# Mutating a minibinder against ClpS

The target was the ATP-dependent Clp protease adapter protein ClpS from Actinomycetes.

Target sequence: MPLSAPAATVSAGTATQQETEQDAAQRPADPWVTIVWNDPVNLMSYVTYVFESYFGYPQAKAHTLMMRVHKEGKAVVSSGGRERMEVDVQAMHGFGLWATLHETGDAQGAP

Starting binder sequence: DAAAARRYYRYWSGANGEGLSPRELRTAARRQYRIYRRLLKKAKSPVPRRRLEAFIEELEEFIEELEEEIESQ

The two are predicted to dock like this:
Amino acid sequence: MPLSAPAATVSAGTATQQETEQDAAQRPADPWVTIVWNDPVNLMSYVTYVFESYFGYPQAKAHTLMMRVHKEGKAVVSSGGRERMEVDVQAMHGFGLWATLHETGDAQGAP
Amino acid sequence: DAAAARRYYRYWSGANGEGLSPRELRTAARRQYRIYRRLLKKAKSPVPRRRLEAFIEELEEFIEELEEEIESQ
């Protein structure tokens, strides 16, 4: 049974690697993301409520993120600095959700 | 089937859970049950007590269903 992944220690994805020069402005401003992965036992309503109450998202956004996790297997639920994302990952673990920390550019399918 | 659709909607393990045995699902469910109980004991939980109790009840029903399936193996 997959458990929450350990914290990422990767420093890859530095902006100094030549981005296609004209495309530098398209990079996300946030260097880190929290990804929540689908899990076999949590109710859709529970997950929606966690996203609403912990992140403060409107119900429609929380439901959209939950549906993305359900339908696509994962979703980026927050982004920001590394320390903030570590806190978010630990909070998701405390709610019993499978969540991992990823540097932007390292995670496949990172939005 | 409305009952099947409700079960699928209630538990988001549809696609992810189909590859798991009833015993594996029970292990995951028991782990989440302990987490819900831990949250229920906290004075400062963002999830209200009444909602946690409802989630616990639903999870207990799921575990009971898994126990029956395991016994029938």
């Amino acid at each position: 049974m997959p458990l929450s992944a350990p914290a990422a220690t990767v420093s890859a994805g530095t902006a100094t690697q030549q981005e296609t020069e004209q495309d530098a402005a398209q990079r996300p401003a946030d260097p880190w993301v929290t990804i929540v992965w689908n899990d076999p036992v949590n109710l859709m309503s529970y997950v929606t409520y966690v996203f609403e109450s912990y992140f403060g998202y409107p119900q429609a956004k929380a439901h959209t993120l939950m549906m993305r996790v359900h339908k696509e297997g994962k979703a980026v639920v927050s982004s920001g600095g590394r320390e903030r994302m570590e806190v978010d990952v630990q909070a998701m673990h405390g709610f019993g959700l499978w969540a991992t920390l990823h540097e932007t550019g390292d995670a496949q399918g990172a939005p | 089937d409305a009952a099947a659709a409700r079960r699928y909607y209630r538990y988001w393990s549809g696609a992810n859970g189909e590859g798991l045995s009833p015993r594996e699902l029970r292990t995951a469910a028991r782990r989440q049950y302990r987490i819900y109980r831990r949250l229920l004991k906290k004075a400062k939980s963002p999830v209200p007590r009444r909602r946690l109790e409802a989630f616990i009840e639903e999870l207990e029903e799921f575990i009971e269903e898994l126990e029956e399936e395991i016994e029938s193996q």

All structures and binding outcomes described here were computed rather than measured.

## Trial 1: Y36F

Carrying Y36F, the binder was predicted to attach about as firmly as the starting design, which remained the baseline. In binder helix 2, Y36 had hydrogen-bonded to target N42 and rested against target Y46. Phenylalanine kept only the ring contact, suggesting that the hydroxyl contributed little.

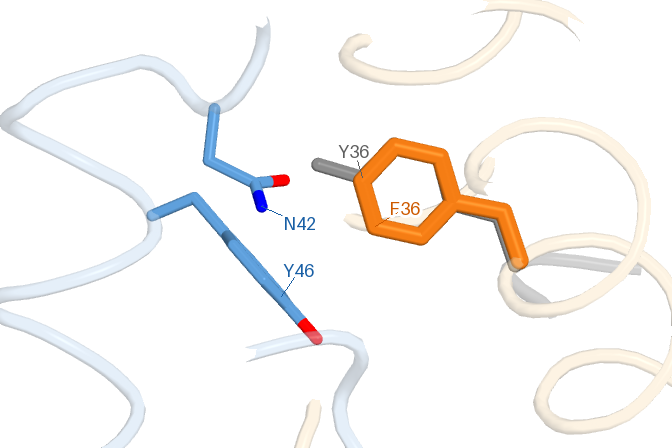
Y36F beside target N42 and Y46, with the old side chain gray, the new one orange and target residues blue. Each close-up shows one of several predicted models, with close polar atoms joined by dashes; the text counts only contacts that most of the models share.

## Trial 2: Q32L

With Q32L, the binder was expected to bind far less tightly. Q32, in helix 2, had lain against target V41, N42 and G96, hydrogen-bonding to N42 and the backbone of F95. A leucine side chain cannot form such bonds, which may explain why the variant had no reliable placement.

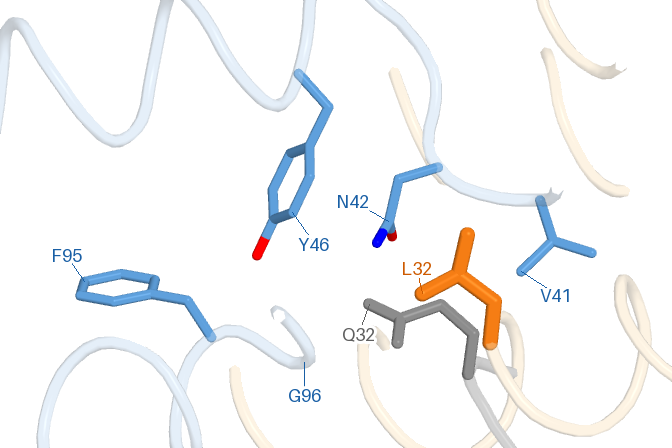
Q32L among target V41, N42, Y46, F95 and G96.

## Trial 3: W12L and A28L

On this prediction, W12L and A28L together made binding far stronger, and the variant became the baseline. In helix 1, W12 had hydrogen-bonded to target D39 and N42 and reached V47 and M66, whereas leucine only grazed D39, N42 and L43. In helix 2, L28 kept alanine's contact with target V41 and added P40. Either wider hydrophobic coverage or removal of the bulky indole could have helped, but neither mutation was tested alone.

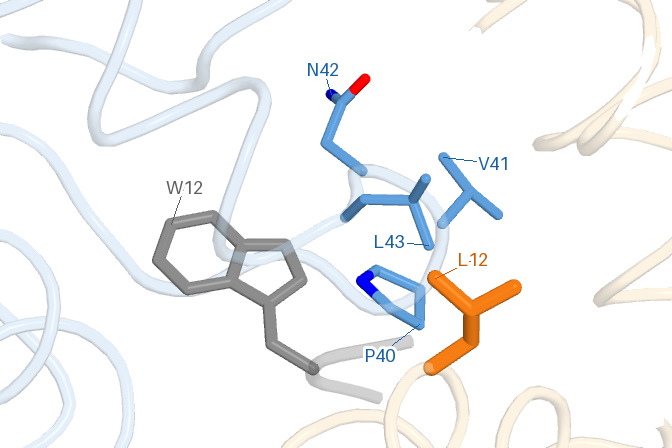
W12L near target P40, V41, N42 and L43, with the old binder superimposed on the new pose.

## Trial 4: A15L and L20I

Predicted binding after A15L and L20I was weaker, and both loop mutations were dropped. Binder position 15 had no persistent target contact before or after, and I20 met target P40 as leucine had. Binder Y8 and Y9 even gained contacts, so the interface did not explain the loss.

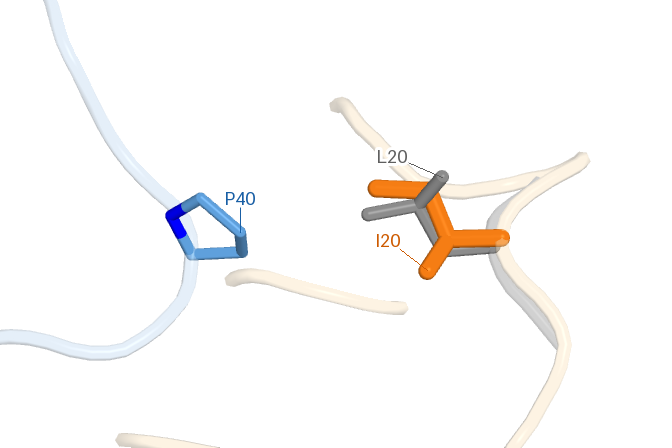
L20I beside target P40.

## Trial 5: Y8R and Q32T

Carrying Y8R and Q32T, the binder was predicted to attach less firmly than the baseline. Position 8, in helix 1, made no lasting target contact with either side chain. T32 bonded to the backbone of target V41 instead of to N42 and F95. The binder shifted, gaining contacts around residues 12 to 15 while its L20 left target P40 and its I35 left target F95. Losing glutamine was a plausible cause, though not isolated here.

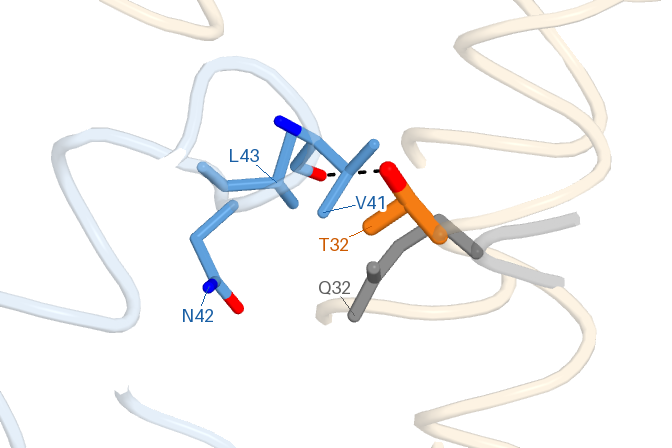
Q32T near target V41, N42 and L43, with the old binder superimposed on the new pose.

## Trial 6: Q32N

With Q32N, the binder was expected to bind far less tightly, and its position on the target became uncertain. Asparagine retains the amide but is one methylene shorter, probably too short to bridge target N42 and the F95 backbone.

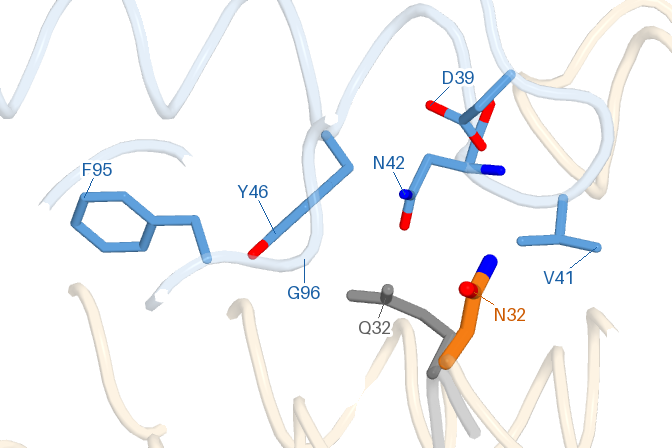
Q32N overlaid on the earlier pose, near target V41, N42, F95 and G96.

## Trial 7: I35Y and E58I

On this prediction, I35Y and E58I made binding far weaker, with no dependable model of the complex. I35, in helix 2, had covered target F95 and G96, while E58, in helix 3, had leaned on target L43. Crowding by tyrosine or loss of glutamate's charge could have been responsible.

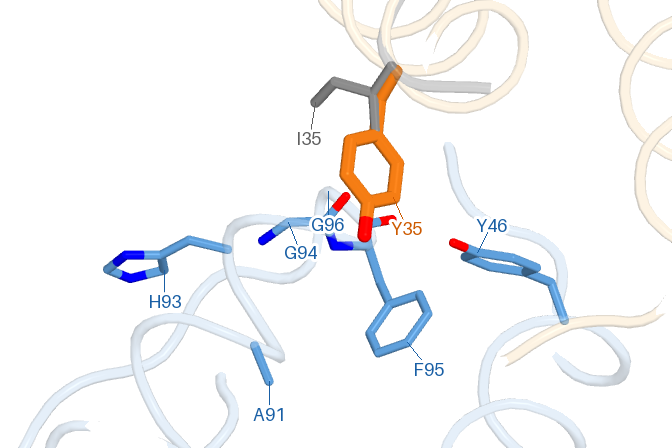
I35Y overlaid on the earlier pose, near target Y46, G94, F95 and G96.

## Trial 8: Q32S

Computed binding after Q32S was far weaker. Like threonine, serine bonded to the backbone of target V41 in place of glutamine's partners, and binder L20 and I35 again lost target P40 and F95, respectively. New contacts from binder R31 and Y36 apparently could not compensate.

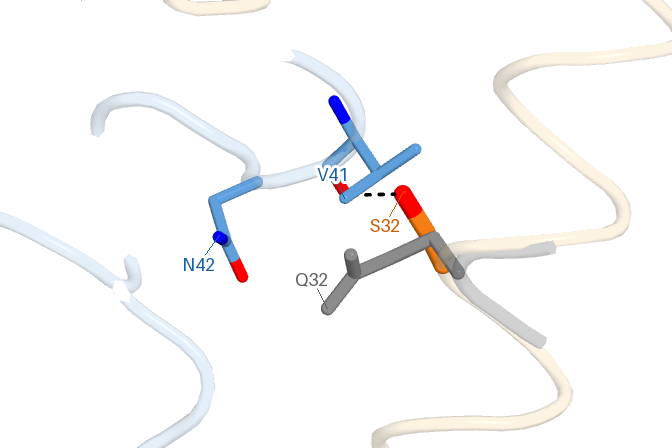
Q32S near target V41 and N42, with the old binder superimposed on the new pose.

## Trial 9: Q32M

Carrying Q32M, the binder was predicted to attach far less firmly and could not be placed with confidence. Methionine approximates glutamine's length but lacks its amide. Together with the other substitutions, this suggested that bridging target N42 and F95 required both reach and hydrogen bonding.

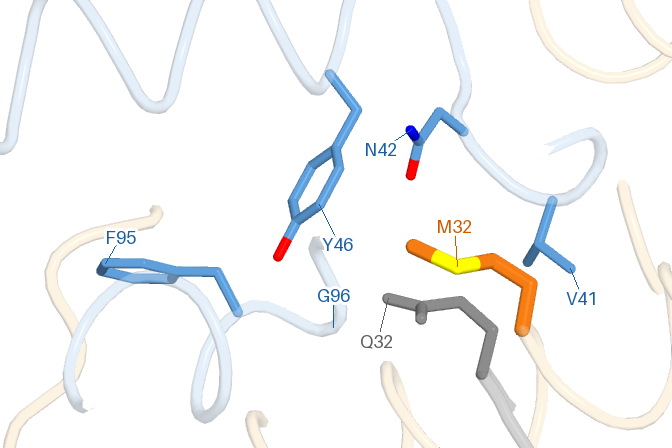
Q32M among target V41, N42, Y46, F95 and G96.

## Trial 10: E58F

With E58F, the binder was expected to bind far less tightly, so the baseline from trial 3 still stood. Glutamate had contacted target L43, and phenylalanine yielded no trustworthy binding arrangement. Despite its hydrophobic neighbour, this position may need a flexible or charged side chain.

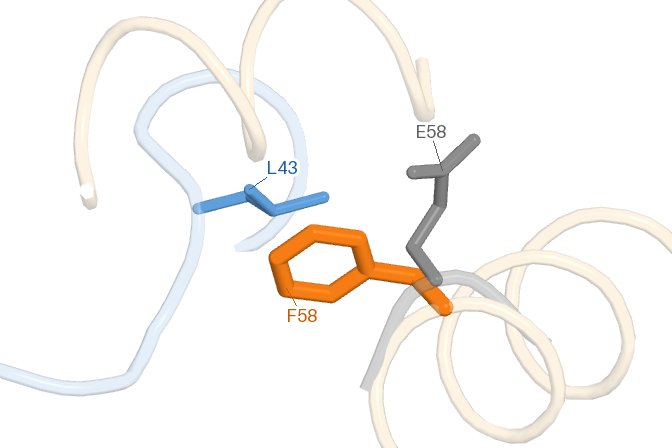
E58F overlaid on the earlier pose, beside target L43.

## Trial 11: P48D

On this prediction, P48D made binding stronger, and it entered the baseline. In helix 3, proline had only brushed target Y49, whereas aspartate settled against it as the binder shifted. A carboxylate can accept a hydrogen bond from tyrosine, and later baselines showed that bond, which may explain the preference.

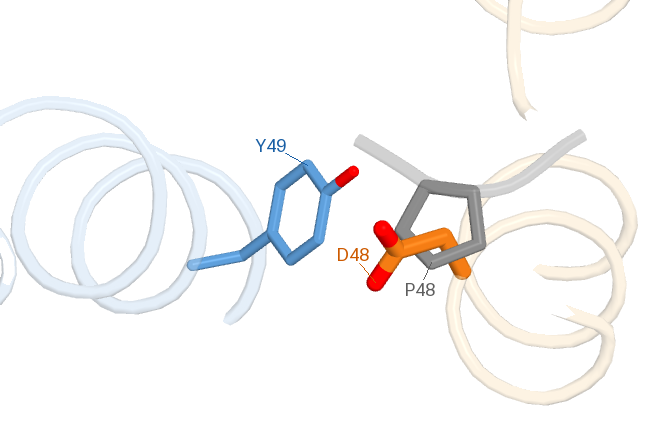
P48D beside target Y49.

## Trial 12: N16L and L25V

Modelled binding after N16L and L25V was weaker, and neither was kept. The binder's loop residue 16 lost its faint contacts with target N38 and P40. In helix 2, L25 had rested on target P40, but the shorter valine merely skimmed V41, and the binder moved. Reduced coverage of P40 by either mutation may have mattered.

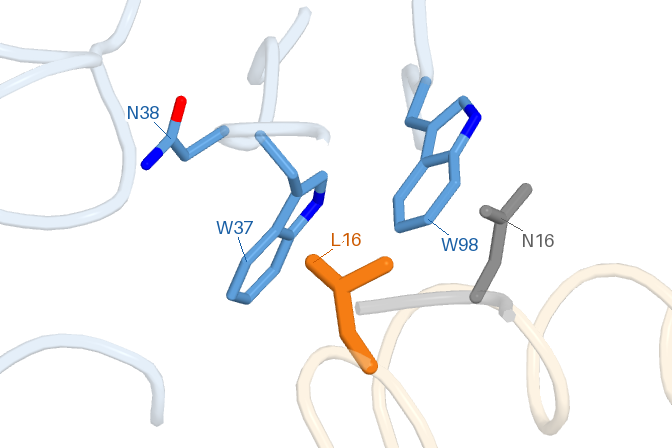
N16L near target W37, N38 and W98, with the old binder superimposed on the new pose.

## Trial 13: L20Y

Carrying L20Y, the binder was predicted to attach more firmly and became the baseline. Loop residue L20 had by now only a marginal contact with target P40, whereas tyrosine lay against it, as aromatic rings often do with proline. Binder L28 also reached target W98, and binder L12 formed a backbone hydrogen bond with target M44, so the benefit may have been indirect.

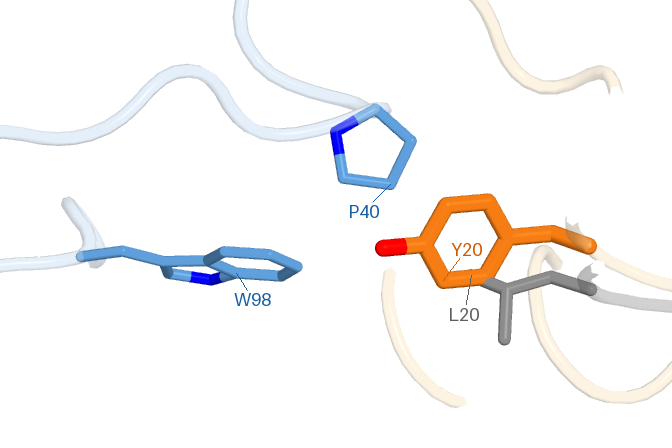
L20Y near target P40 and W98.

## Trial 14: L59T

With L59T, the binder was expected to bind about as tightly, leaving the baseline unchanged. This helix 3 position exchanged a slight contact with target V41 for one with L43. In helix 1, contacts lost by Y9 and L12 were perhaps offset by gains at R10 and Y11.

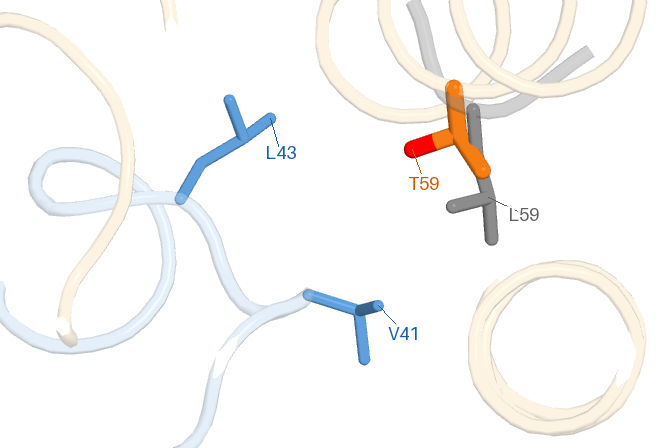
L59T near target V41 and L43.

## Trial 15: L39F

On this prediction, L39F made binding weaker, and it was discarded. The larger helix 2 side chain kept target F95 and added G94, but hydrogen bonds from binder Y9, L12 and D48 to target V41, M44 and Y49, respectively, disappeared. The extra bulk may have disturbed the fit elsewhere.

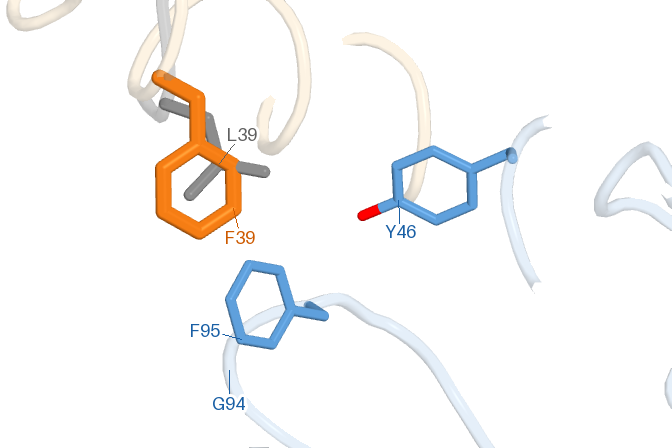
L39F near target Y46, G94 and F95.

## Trial 16: Y11H

Predicted binding after Y11H was about the same, and the baseline stood. In helix 1, tyrosine had grazed target M44, while histidine grazed target H70. The backbone bond between binder L12 and target M44 vanished, as did binder A15's contact with target P40, suggesting that neither was essential.

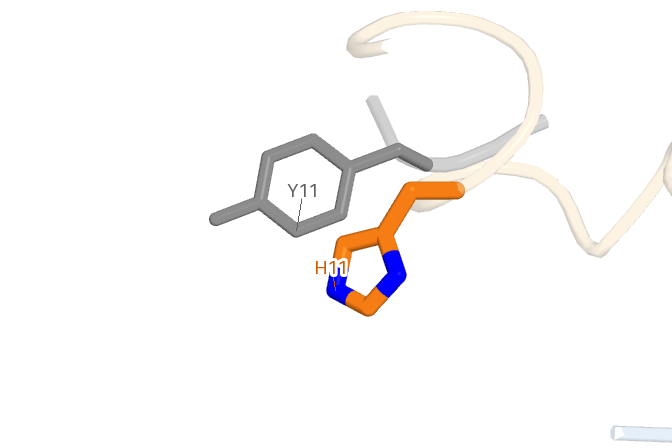
Y11H, with no target residue close enough to be drawn.

## Trial 17: Y20V

Carrying Y20V, the binder was predicted to attach with roughly equal firmness, and tyrosine was retained. Valine lost the contact with target P40, and binder L28 parted from target W98. Those contacts alone therefore seemed insufficient to explain the gain in trial 13.

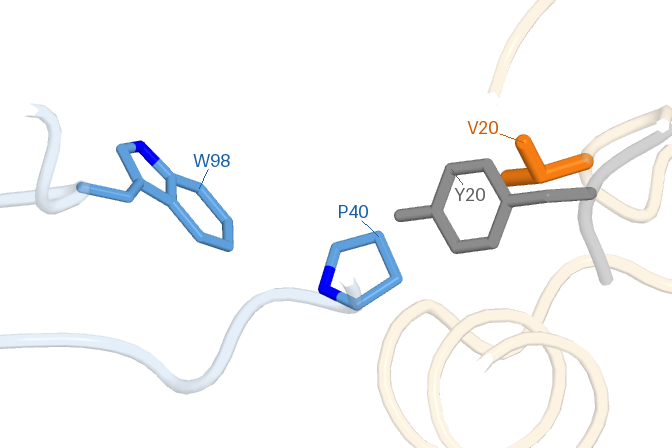
Y20V near target P40 and W98.

## Trial 18: S13N

With S13N, the binder was expected to bind more tightly, giving a new baseline. At the end of helix 1, serine had loosely bordered target residues P40 to M44. N13 took over the backbone-to-backbone hydrogen bond with target M44 from binder L12. Binder R10 replaced Y9 against target V41 and L43, and binder A15 also met V41. Because the bond used its main chain, asparagine probably helped by reseating this segment.

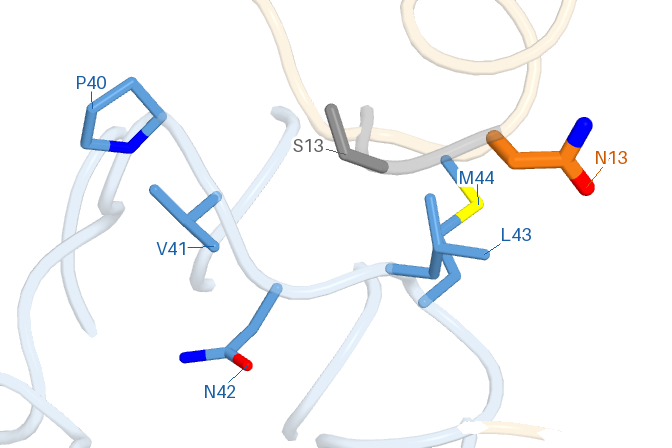
S13N beside target P40, V41, N42, L43 and M44.

## Trial 19: G14K

On this prediction, G14K made binding weaker, and it was not kept. The loop glycine had sat lightly against target N38, D39, N42, M44 and H70, of which lysine still brushed only H70. The binder shifted, bringing its Y20 against target W98 but losing the N13 bond to target M44 and the R10 and A15 interactions with target V41. Glycine's small size or backbone freedom may have permitted that arrangement.

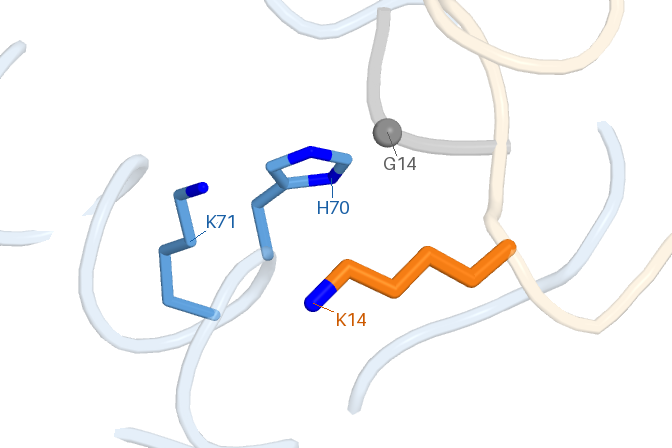
G14K near target H70 and K71, with the old binder superimposed on the new pose.

## The resulting design

The best design came from trial 18 and carried W12L, S13N, L20Y, A28L and P48D. It was predicted to bind far more strongly than the starting design, through a confidently modelled interface.

Final binder sequence: DAAAARRYYRYLNGANGEGYSPRELRTLARRQYRIYRRLLKKAKSPVDRRRLEAFIEELEEFIEELEEEIESQ

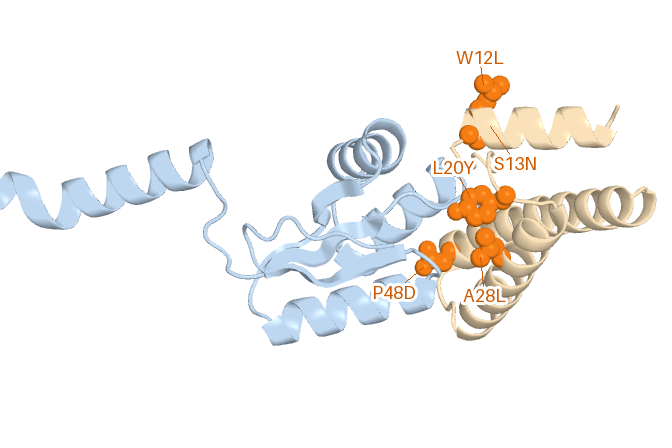
The final complex, with the target pale blue, the binder pale orange and side chains that differ from the start as orange spheres.

## What ClpS wants from a binder

The predictions most clearly favored glutamine at binder position 32, bridging target N42 and the F95 backbone. Around it, they favored aliphatic I35 and L39 against target F95, L25 against target P40, and an aromatic residue at 36 against target Y46. In helix 3, they favored aspartate at 48 beside target Y49 and glutamate at 58 beside target L43. Binder R51 and F55 also contacted target Y49 but were never varied.

Along target P40 to M44, the predictions favored binder L12 and L28, tested only as a pair, together with asparagine at 13 and glycine at 14. Tyrosine and valine served similarly at binder position 20, and positions 11 and 59 tolerated the polar replacements tried. The models argued against shorter or nonpolar side chains at 32, phenylalanine at 39 or 58, and lysine at 14.